User: The target is an AraC effector-binding domain-containing protein from Chryseobacterium.

Target sequence: MNLKIKVTELQEMNLAAVMSLGIANVEPSYSILIDWAKTKRLFPKENVKMLSVYHDSFKVTPPDKVRIHACMLLDEPLKKQEGEVFPETIEAGKFIIGSGEVTLHDFEQCWVSLFLWMKENNYAVRKVFPFEIYHTNFKEHPEGKMLVDFCIPIH

Starting minibinder: MSLKRYFKSVEVSPDGNELRLKDFEGTVYVYDKKERRIYKVDKDGNRRPPKPNPAIGVLIAFSKSQ

Computed backbone of the complex, before any changes:
């Protein structure tokens, strides 16, 4: 596992979101989000970005109680909640972004490595939720790997 | 998208109610179709909560969207 780490400024991100409670329970939320996106003719598309946004820290929250929002990046903001799909915004600002081709086994170590890198380089985390971005061009990913950006919002 | 791109094996249980997913590192997961929940299977065969990795759920949802 080898992340390419950079610090960069990102614009405000407007998301369609569905709430999940617990790591084991995210599939239904992503299915709701995908079905909604199809009704909006936003899915399937080659450049769609899906995100898992972590509203609780794994340090202090059991895996079955971590709030994870299943999200899709939108070009146009969602104006209001539509069924279980609601608007969510990630504030513009600085982020540490670790990008890599990762196996399902690598995810936890990617986060550990990224937070360690943050501390070693004297960055401070913002009160904005960390997230993963999944690149949905799955056919182009190496077998057994996902292309993922792990994102920590910083000051 | 096919789950077999991300798992060494994908098997349906004899009763059809579960997917058994073995990754390339040998870790076994079970997706219970009724609960729509993912479990990790430990060395003794006991079902445990998975480590914090929502990606398996993401992949299952995408595989269904075909």
């Amino acid at each position: 596992m080898n992340l390419k780490i950079k610090v960069t400024e990102l614009q405000e991100m407007n998301l369609a979101a569905v709430m999940s409670l617990g790591i084991a329970n995210v599939e239904p939320s992503y299915s709701i989000l995908i079905d909604w996106a199809k009704t909006k003719r936003l899915f399937p598309k080659e450049n769609v970005k899906m995100l898992s946004v972590y509203h609780d820290s794994f340090k202090v929250t059991p895996p079955d109680k971590v709030r994870i929002h299943a999200c899709m990046l939108l070009d146009e903001p969602l104006k209001k909640q539509e069924g279980e799909v609601f608007p969510e915004t990630i504030e513009a600002g600085k982020f540490i972004i670790g990008s890599g081709e990762v196996t399902l086994h690598d995810f936890e170590q990617c986060w550990v490595s990224l937070f360690l890198w943050m501390k070693e380089n004297n960055y401070a985390v913002r009160k904005v939720f960390p997230f993963e971005i999944y690149h949905t061009n799955f056919k182009e990913h190496p077998e057994g790997k996902m292309l993922v950006d792990f994102c920590i919002p910083i000051h | 998208m096919s789950l077999k791109r991300y798992f060494k094996s994908v098997e349906v249980s004899p009763d059809g109610n579960e997917l058994r997913l073995k990754d390339f590192e040998g870790t076994v997961y079970v997706y219970d179709k009724k609960e729509r929940r993912i479990y990790k299977v430990d060395k003794d065969g006991n079902r445990r909560p998975p480590k914090p990795n929502p990606a398996i759920g993401v992949l299952i949802a995408f595989s269904k969207s075909q």

Nothing here is made or measured; all structures and outcomes are predictions.

Binder strand residue R37 touches target A24 and hydrogen-bonds to N25, while helix residue L59 rests against target L104 and M146. Is the R37V/L59A variant expected to keep, gain or lose binding?

Model: It is likely to lose a great deal. V37 only grazes its partners, A59 makes no lasting contact, and binder Y6 loses contacts too. Both replacements may be too short.

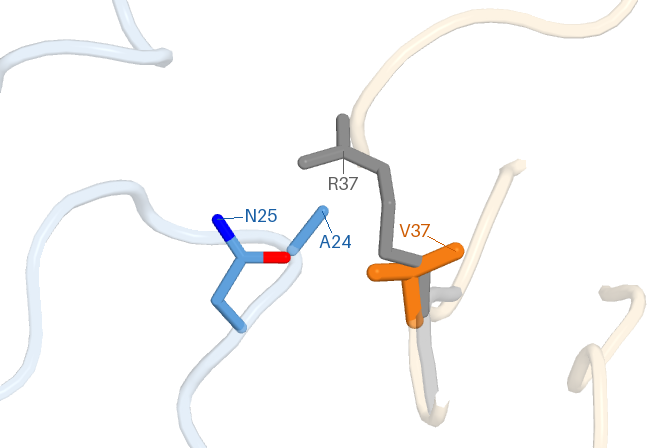
R37V by target A24 and N25, with the old side chain gray, the new orange and target residues blue. The close-ups each come from a single predicted structure, whose polar contacts are dashed; only those that persist from model to model count as bonds in the text.

User: Loop residue F7 touches target L104, and helix residue S65 meets target I34 and K38. Should I worry about F7L with S65D?

Model: Yes, binding is predicted to worsen sharply. No reliable bound arrangement emerges, so contacts cannot explain why.

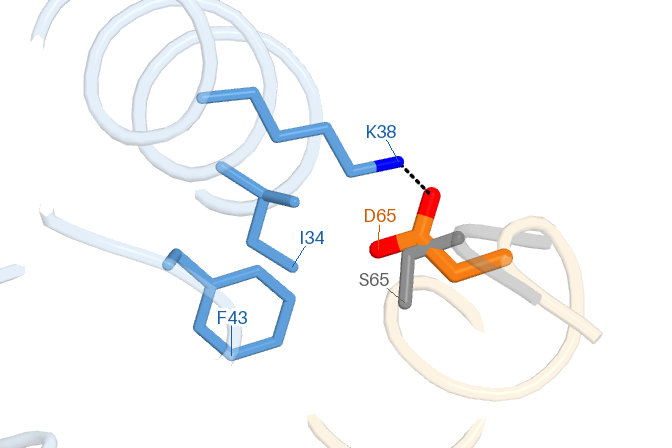
S65D by target I34, K38 and F43.

User: Strand residue Y31 hydrogen-bonds to target E27, which helix residue I60 also touches. Is Y31R/I60D worth pursuing?

Model: No, predicted binding is far worse. The binder's placement is uncertain, though the aspartate might repel target E27.

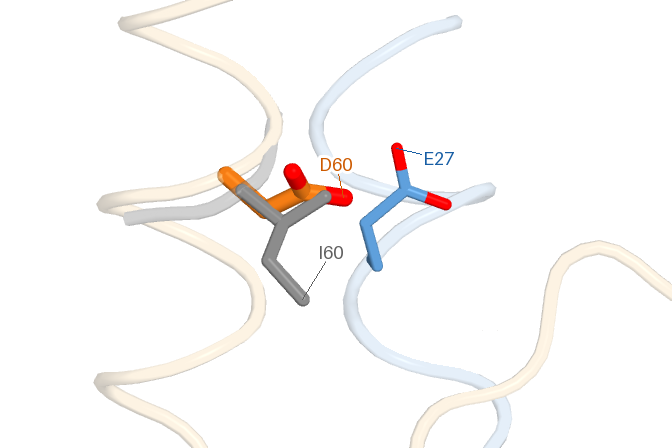
I60D by target E27.

User: Loop residue R5 hydrogen-bonds to the target backbone at F138, K139, H141 and G144, and F7 meets target L104. How does R5L/F7H compare with the template, still the starting design?

Model: It is expected to bind far more weakly, with no dependable placement. Losing arginine's side-chain hydrogen bonds may contribute.

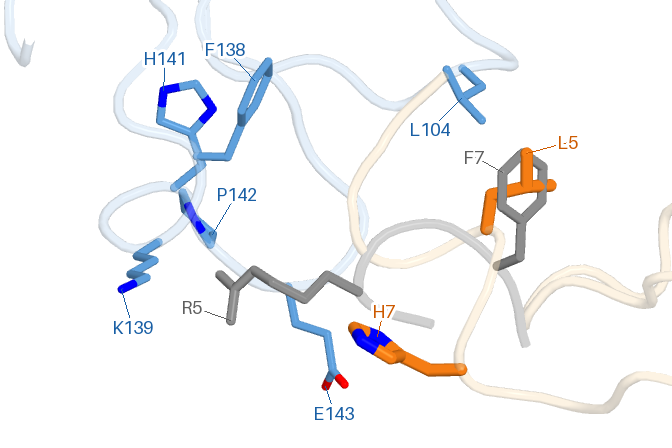
R5L and F7H overlaid on the template's pose, by target L104, F138, K139 and H141.

User: In the helix, L59 touches target L104 and M146, and F62 nestles among target I34, F43, M50, T136 and F138. L59R with F62A: keep or toss?

Model: Toss; modelled binding worsens greatly. The complex is unresolved, but adding charge and removing a ring plausibly spoil hydrophobic packing.

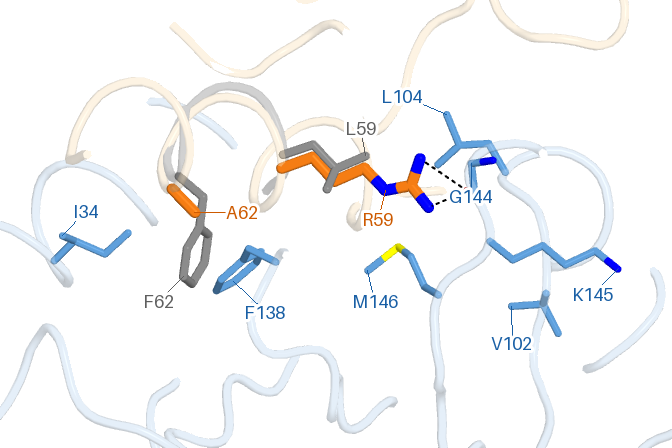
L59R and F62A by target I34, L104, F138 and M146.

User: Strand residue I38 pairs backbones with target A24, and helix residue V58 touches target Y30 and Y134. Would I38V/V58I keep, gain or lose binding?

Model: It is likely to keep about the same binding, and the template stays. These conservative edits preserve those contacts, while binder P52 picks up target E108.

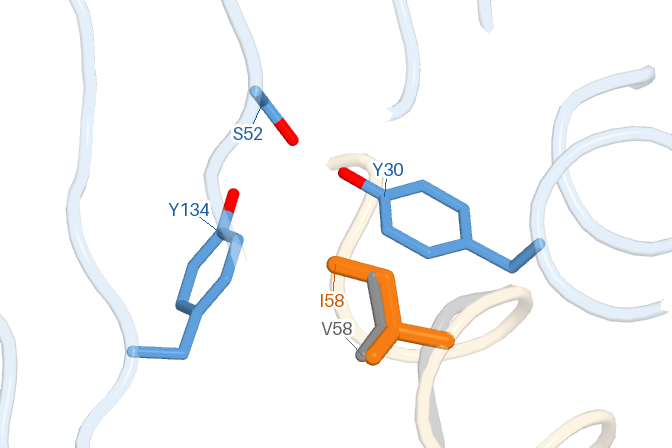
V58I by target Y30, S52 and Y134.

User: Loop residue E25 touches target H105, and Y31 hydrogen-bonds to target E27. I'm worried about E25G with Y31M. Should I be?

Model: Yes, binding is predicted to worsen. Both replacements merely brush their partners. Methionine lacks tyrosine's hydroxyl, and new contacts along the binder's helix apparently fail to compensate.

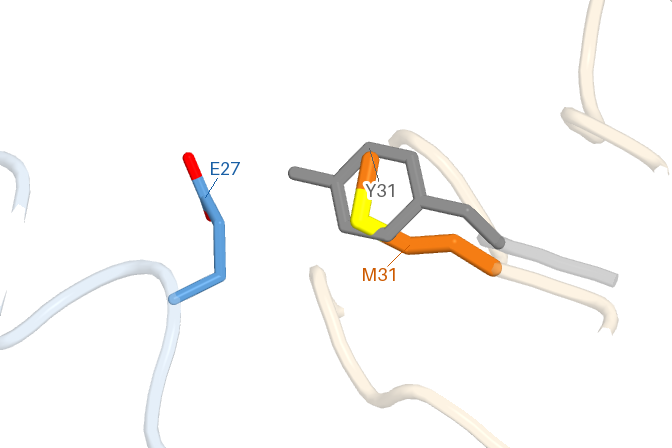
Y31M by target E27.

User: In the helix, A55 sits against target F107 and M146, and A61 against target Y30. Is A55I/A61L worth pursuing?

Model: No, it is expected to bind much worse. It finds no convincing position, perhaps because one or both sites lack room.

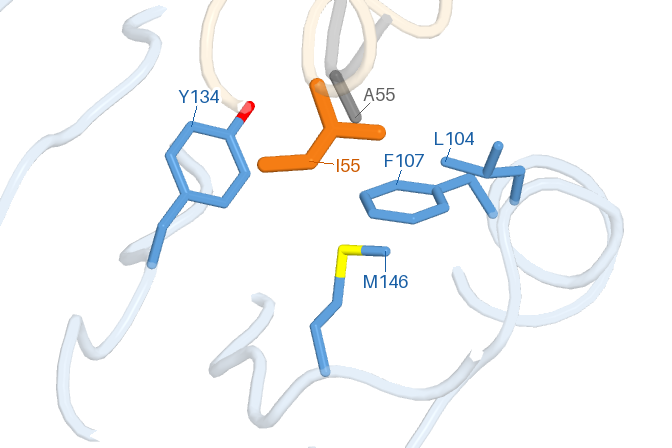
A55I by target F107, Y134 and M146.

User: E25 touches target H105, and I38 shares a backbone hydrogen bond with target A24. Compare E25N/I38F with the template.

Model: Its predicted binding is weaker. The asparagine still touches target H105. F38 lies against target I23 and A24 without the backbone bond, suggesting that its ring disturbs the pairing.

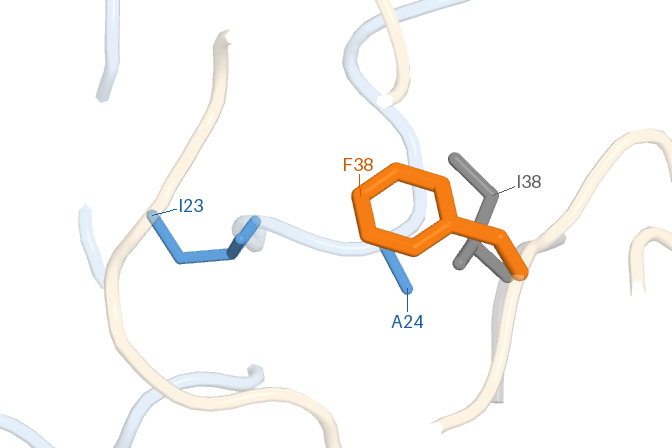
I38F by target I23 and A24.

User: Loop residue K4 grazes target E143, and R37 engages target A24 and N25. K4Y with R37M: keep or toss?

Model: Toss; computed binding falls steeply. Y4 finds no stable partner. M37 still touches target A24 but loses the hydrogen bond to N25, a possible cause.

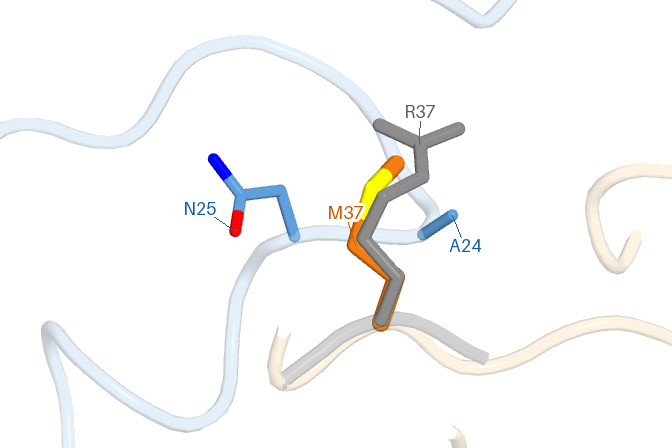
R37M by target A24 and N25.

User: R5 bonds to the target backbone, and helix residue P54 touches target V26 and Y54. Should R5H/P54L keep, gain or lose binding?

Model: It is likely to lose binding. L54 adds target I23 and I68, but H5 bonds only to target H141. The lost bonds may outweigh the extra packing.

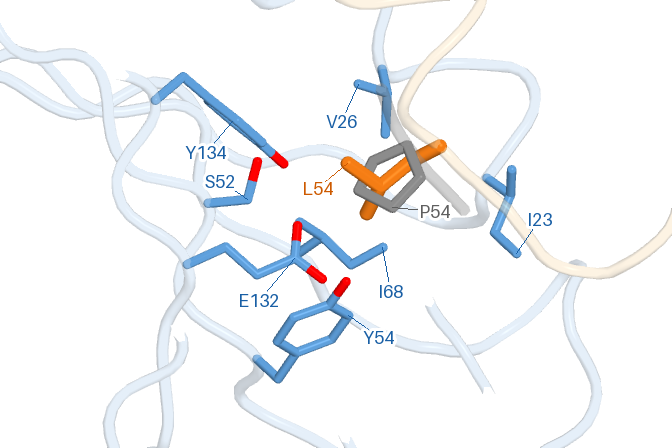
P54L by target I23, V26, Y54 and I68.

User: Loop residue P52 touches target F58, and A61 touches target Y30. Might P52V with A61K wreck binding?

Model: Yes, a large loss is predicted. No trustworthy complex emerges; lysine may be too bulky for alanine's place.

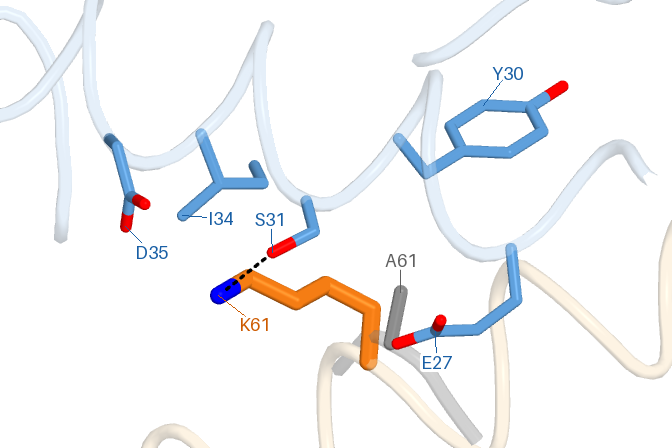
A61K by target Y30, S31 and I34.

User: Loop residue Y6 lies across target F138, G144, K145 and M146, while helix residue G57 skims target V26 and E27. Is Y6L/G57K worth pursuing?

Model: No, modelled binding is far poorer, with the placement unclear. Lost aromatic packing or crowding by lysine could be responsible.

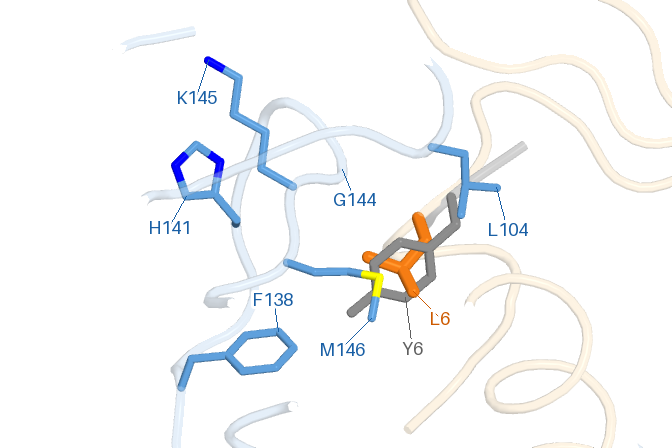
Y6L by target F138, G144, K145 and M146.

User: Loop residue P50 touches target A24, and F62 occupies the patch around target I34, F43 and T136. Describe how P50D/F62Y compares with the template.

Model: It is predicted to bind more tightly and becomes the template. D50 touches target P63, while Y62 retains most of the ring's packing and hydrogen-bonds to target T136. That hydroxyl may help, though neither edit is isolated.

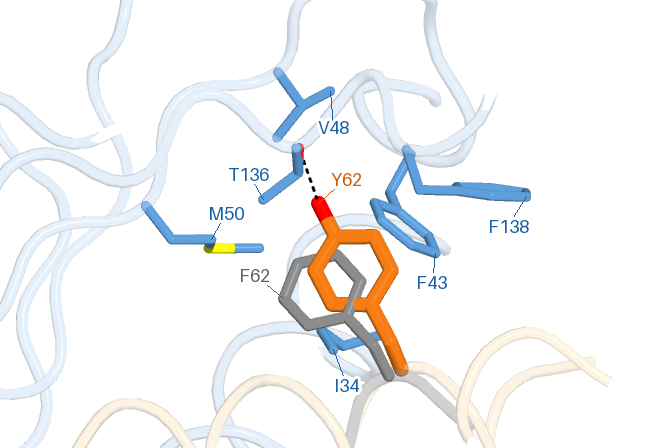
F62Y by target I34, F43, M50 and T136.

User: Now R37 hydrogen-bonds to target N25, and D50 touches target P63. R37Y with D50Y: keep or toss?

Model: Toss; predicted binding is much worse. Y37 touches target A24 and N25 without the hydrogen bond, and Y50 hardly reaches the target. Either loss could matter.

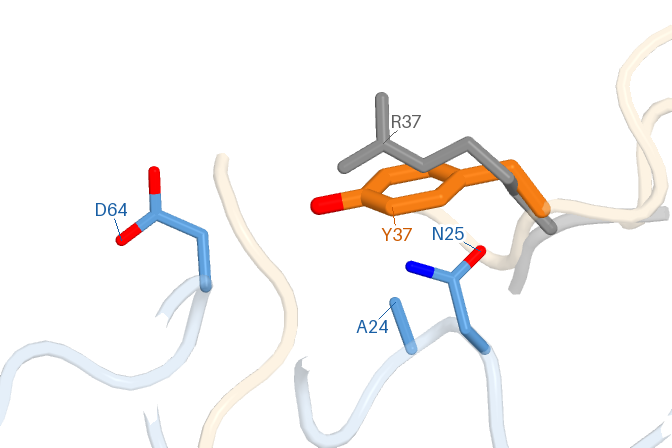
R37Y by target A24, N25 and D64.

User: In the helix, A61 touches target Y30, and K64 forms a salt bridge with target E27. Would A61N/K64H keep, gain or lose binding?

Model: It is likely to lose heavily. N61 hydrogen-bonds to target E27, but H64 disengages and binder S65 loses its bond to target K38. The new bonds seemingly cannot offset those losses.

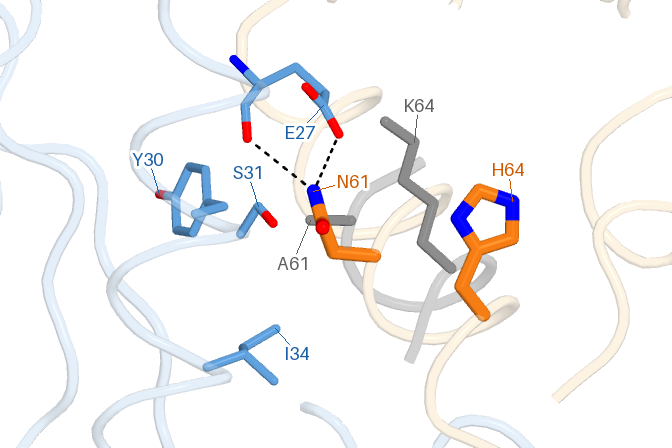
A61N and K64H by target E27, Y30 and S31.

User: In this template, P52 touches target I23 and A24, and V58 touches target Y30, M50 and Y134. Should P52F with V58F worry me?

Model: No, it is expected to enhance binding, and both edits join the template. F52 meets target F58 and E108, while binder F58 keeps valine's partners and adds target F138 and M146. The rings probably fill hydrophobic space better, though their contributions cannot be separated.

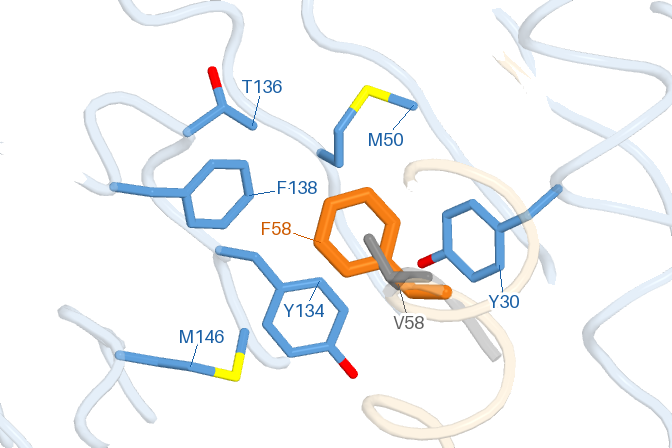
V58F by target Y30, M50, Y134, F138 and M146.

User: R37 now engages target A24 and N25 and forms a salt bridge with target D64. The S65 backbone bonds to target K38. Is R37Y/S65Q worth pursuing?

Model: No, predicted binding is worse. Q65 touches target I34 and hydrogen-bonds to K38, but Y37 offers only packing. Losing arginine's hydrogen bond and salt bridge is a plausible cause.

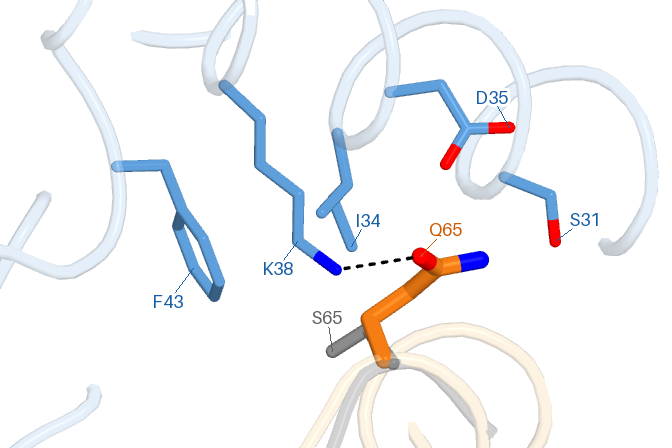
S65Q by target I34 and K38.

User: Which design is best overall?

Model: The template carrying P50D, P52F, V58F and F62Y, which has a confidently modelled interface and is predicted to bind far better than the start.

Its sequence: MSLKRYFKSVEVSPDGNELRLKDFEGTVYVYDKKERRIYKVDKDGNRRPDKFNPAIGFLIAYSKSQ

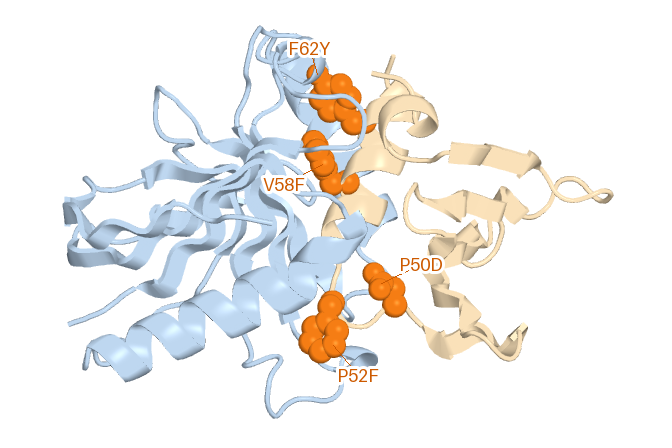
The final complex, with the target pale blue, the binder pale orange and changed side chains as orange spheres.

User: What does this target want from a binder?

Model: The predictions favor a hydrophobic helix face surrounded by polar anchors. Aromatics suit binder position 58, against target Y30, M50 and Y134; position 62, against target I34 and F43; and loop position 52, against target F58. These edits and P50D arrive in pairs, so individual credit is uncertain, and the final model lacks the Y62 hydrogen bond to target T136.

They also favor retaining the binder's anchors: R5 for the target backbone near H141, R37 for target N25 and D64, Y31 and K64 for target E27, and isoleucine or valine at 38 for backbone pairing with target A24. Binder Y6, F7 and L59 supply further nonpolar packing.

Judging from paired edits, avoid enlarging binder A55, G57 or A61, putting charge at 59 or 60, or trading the anchors' hydrogen bonds and salt bridges for extra packing.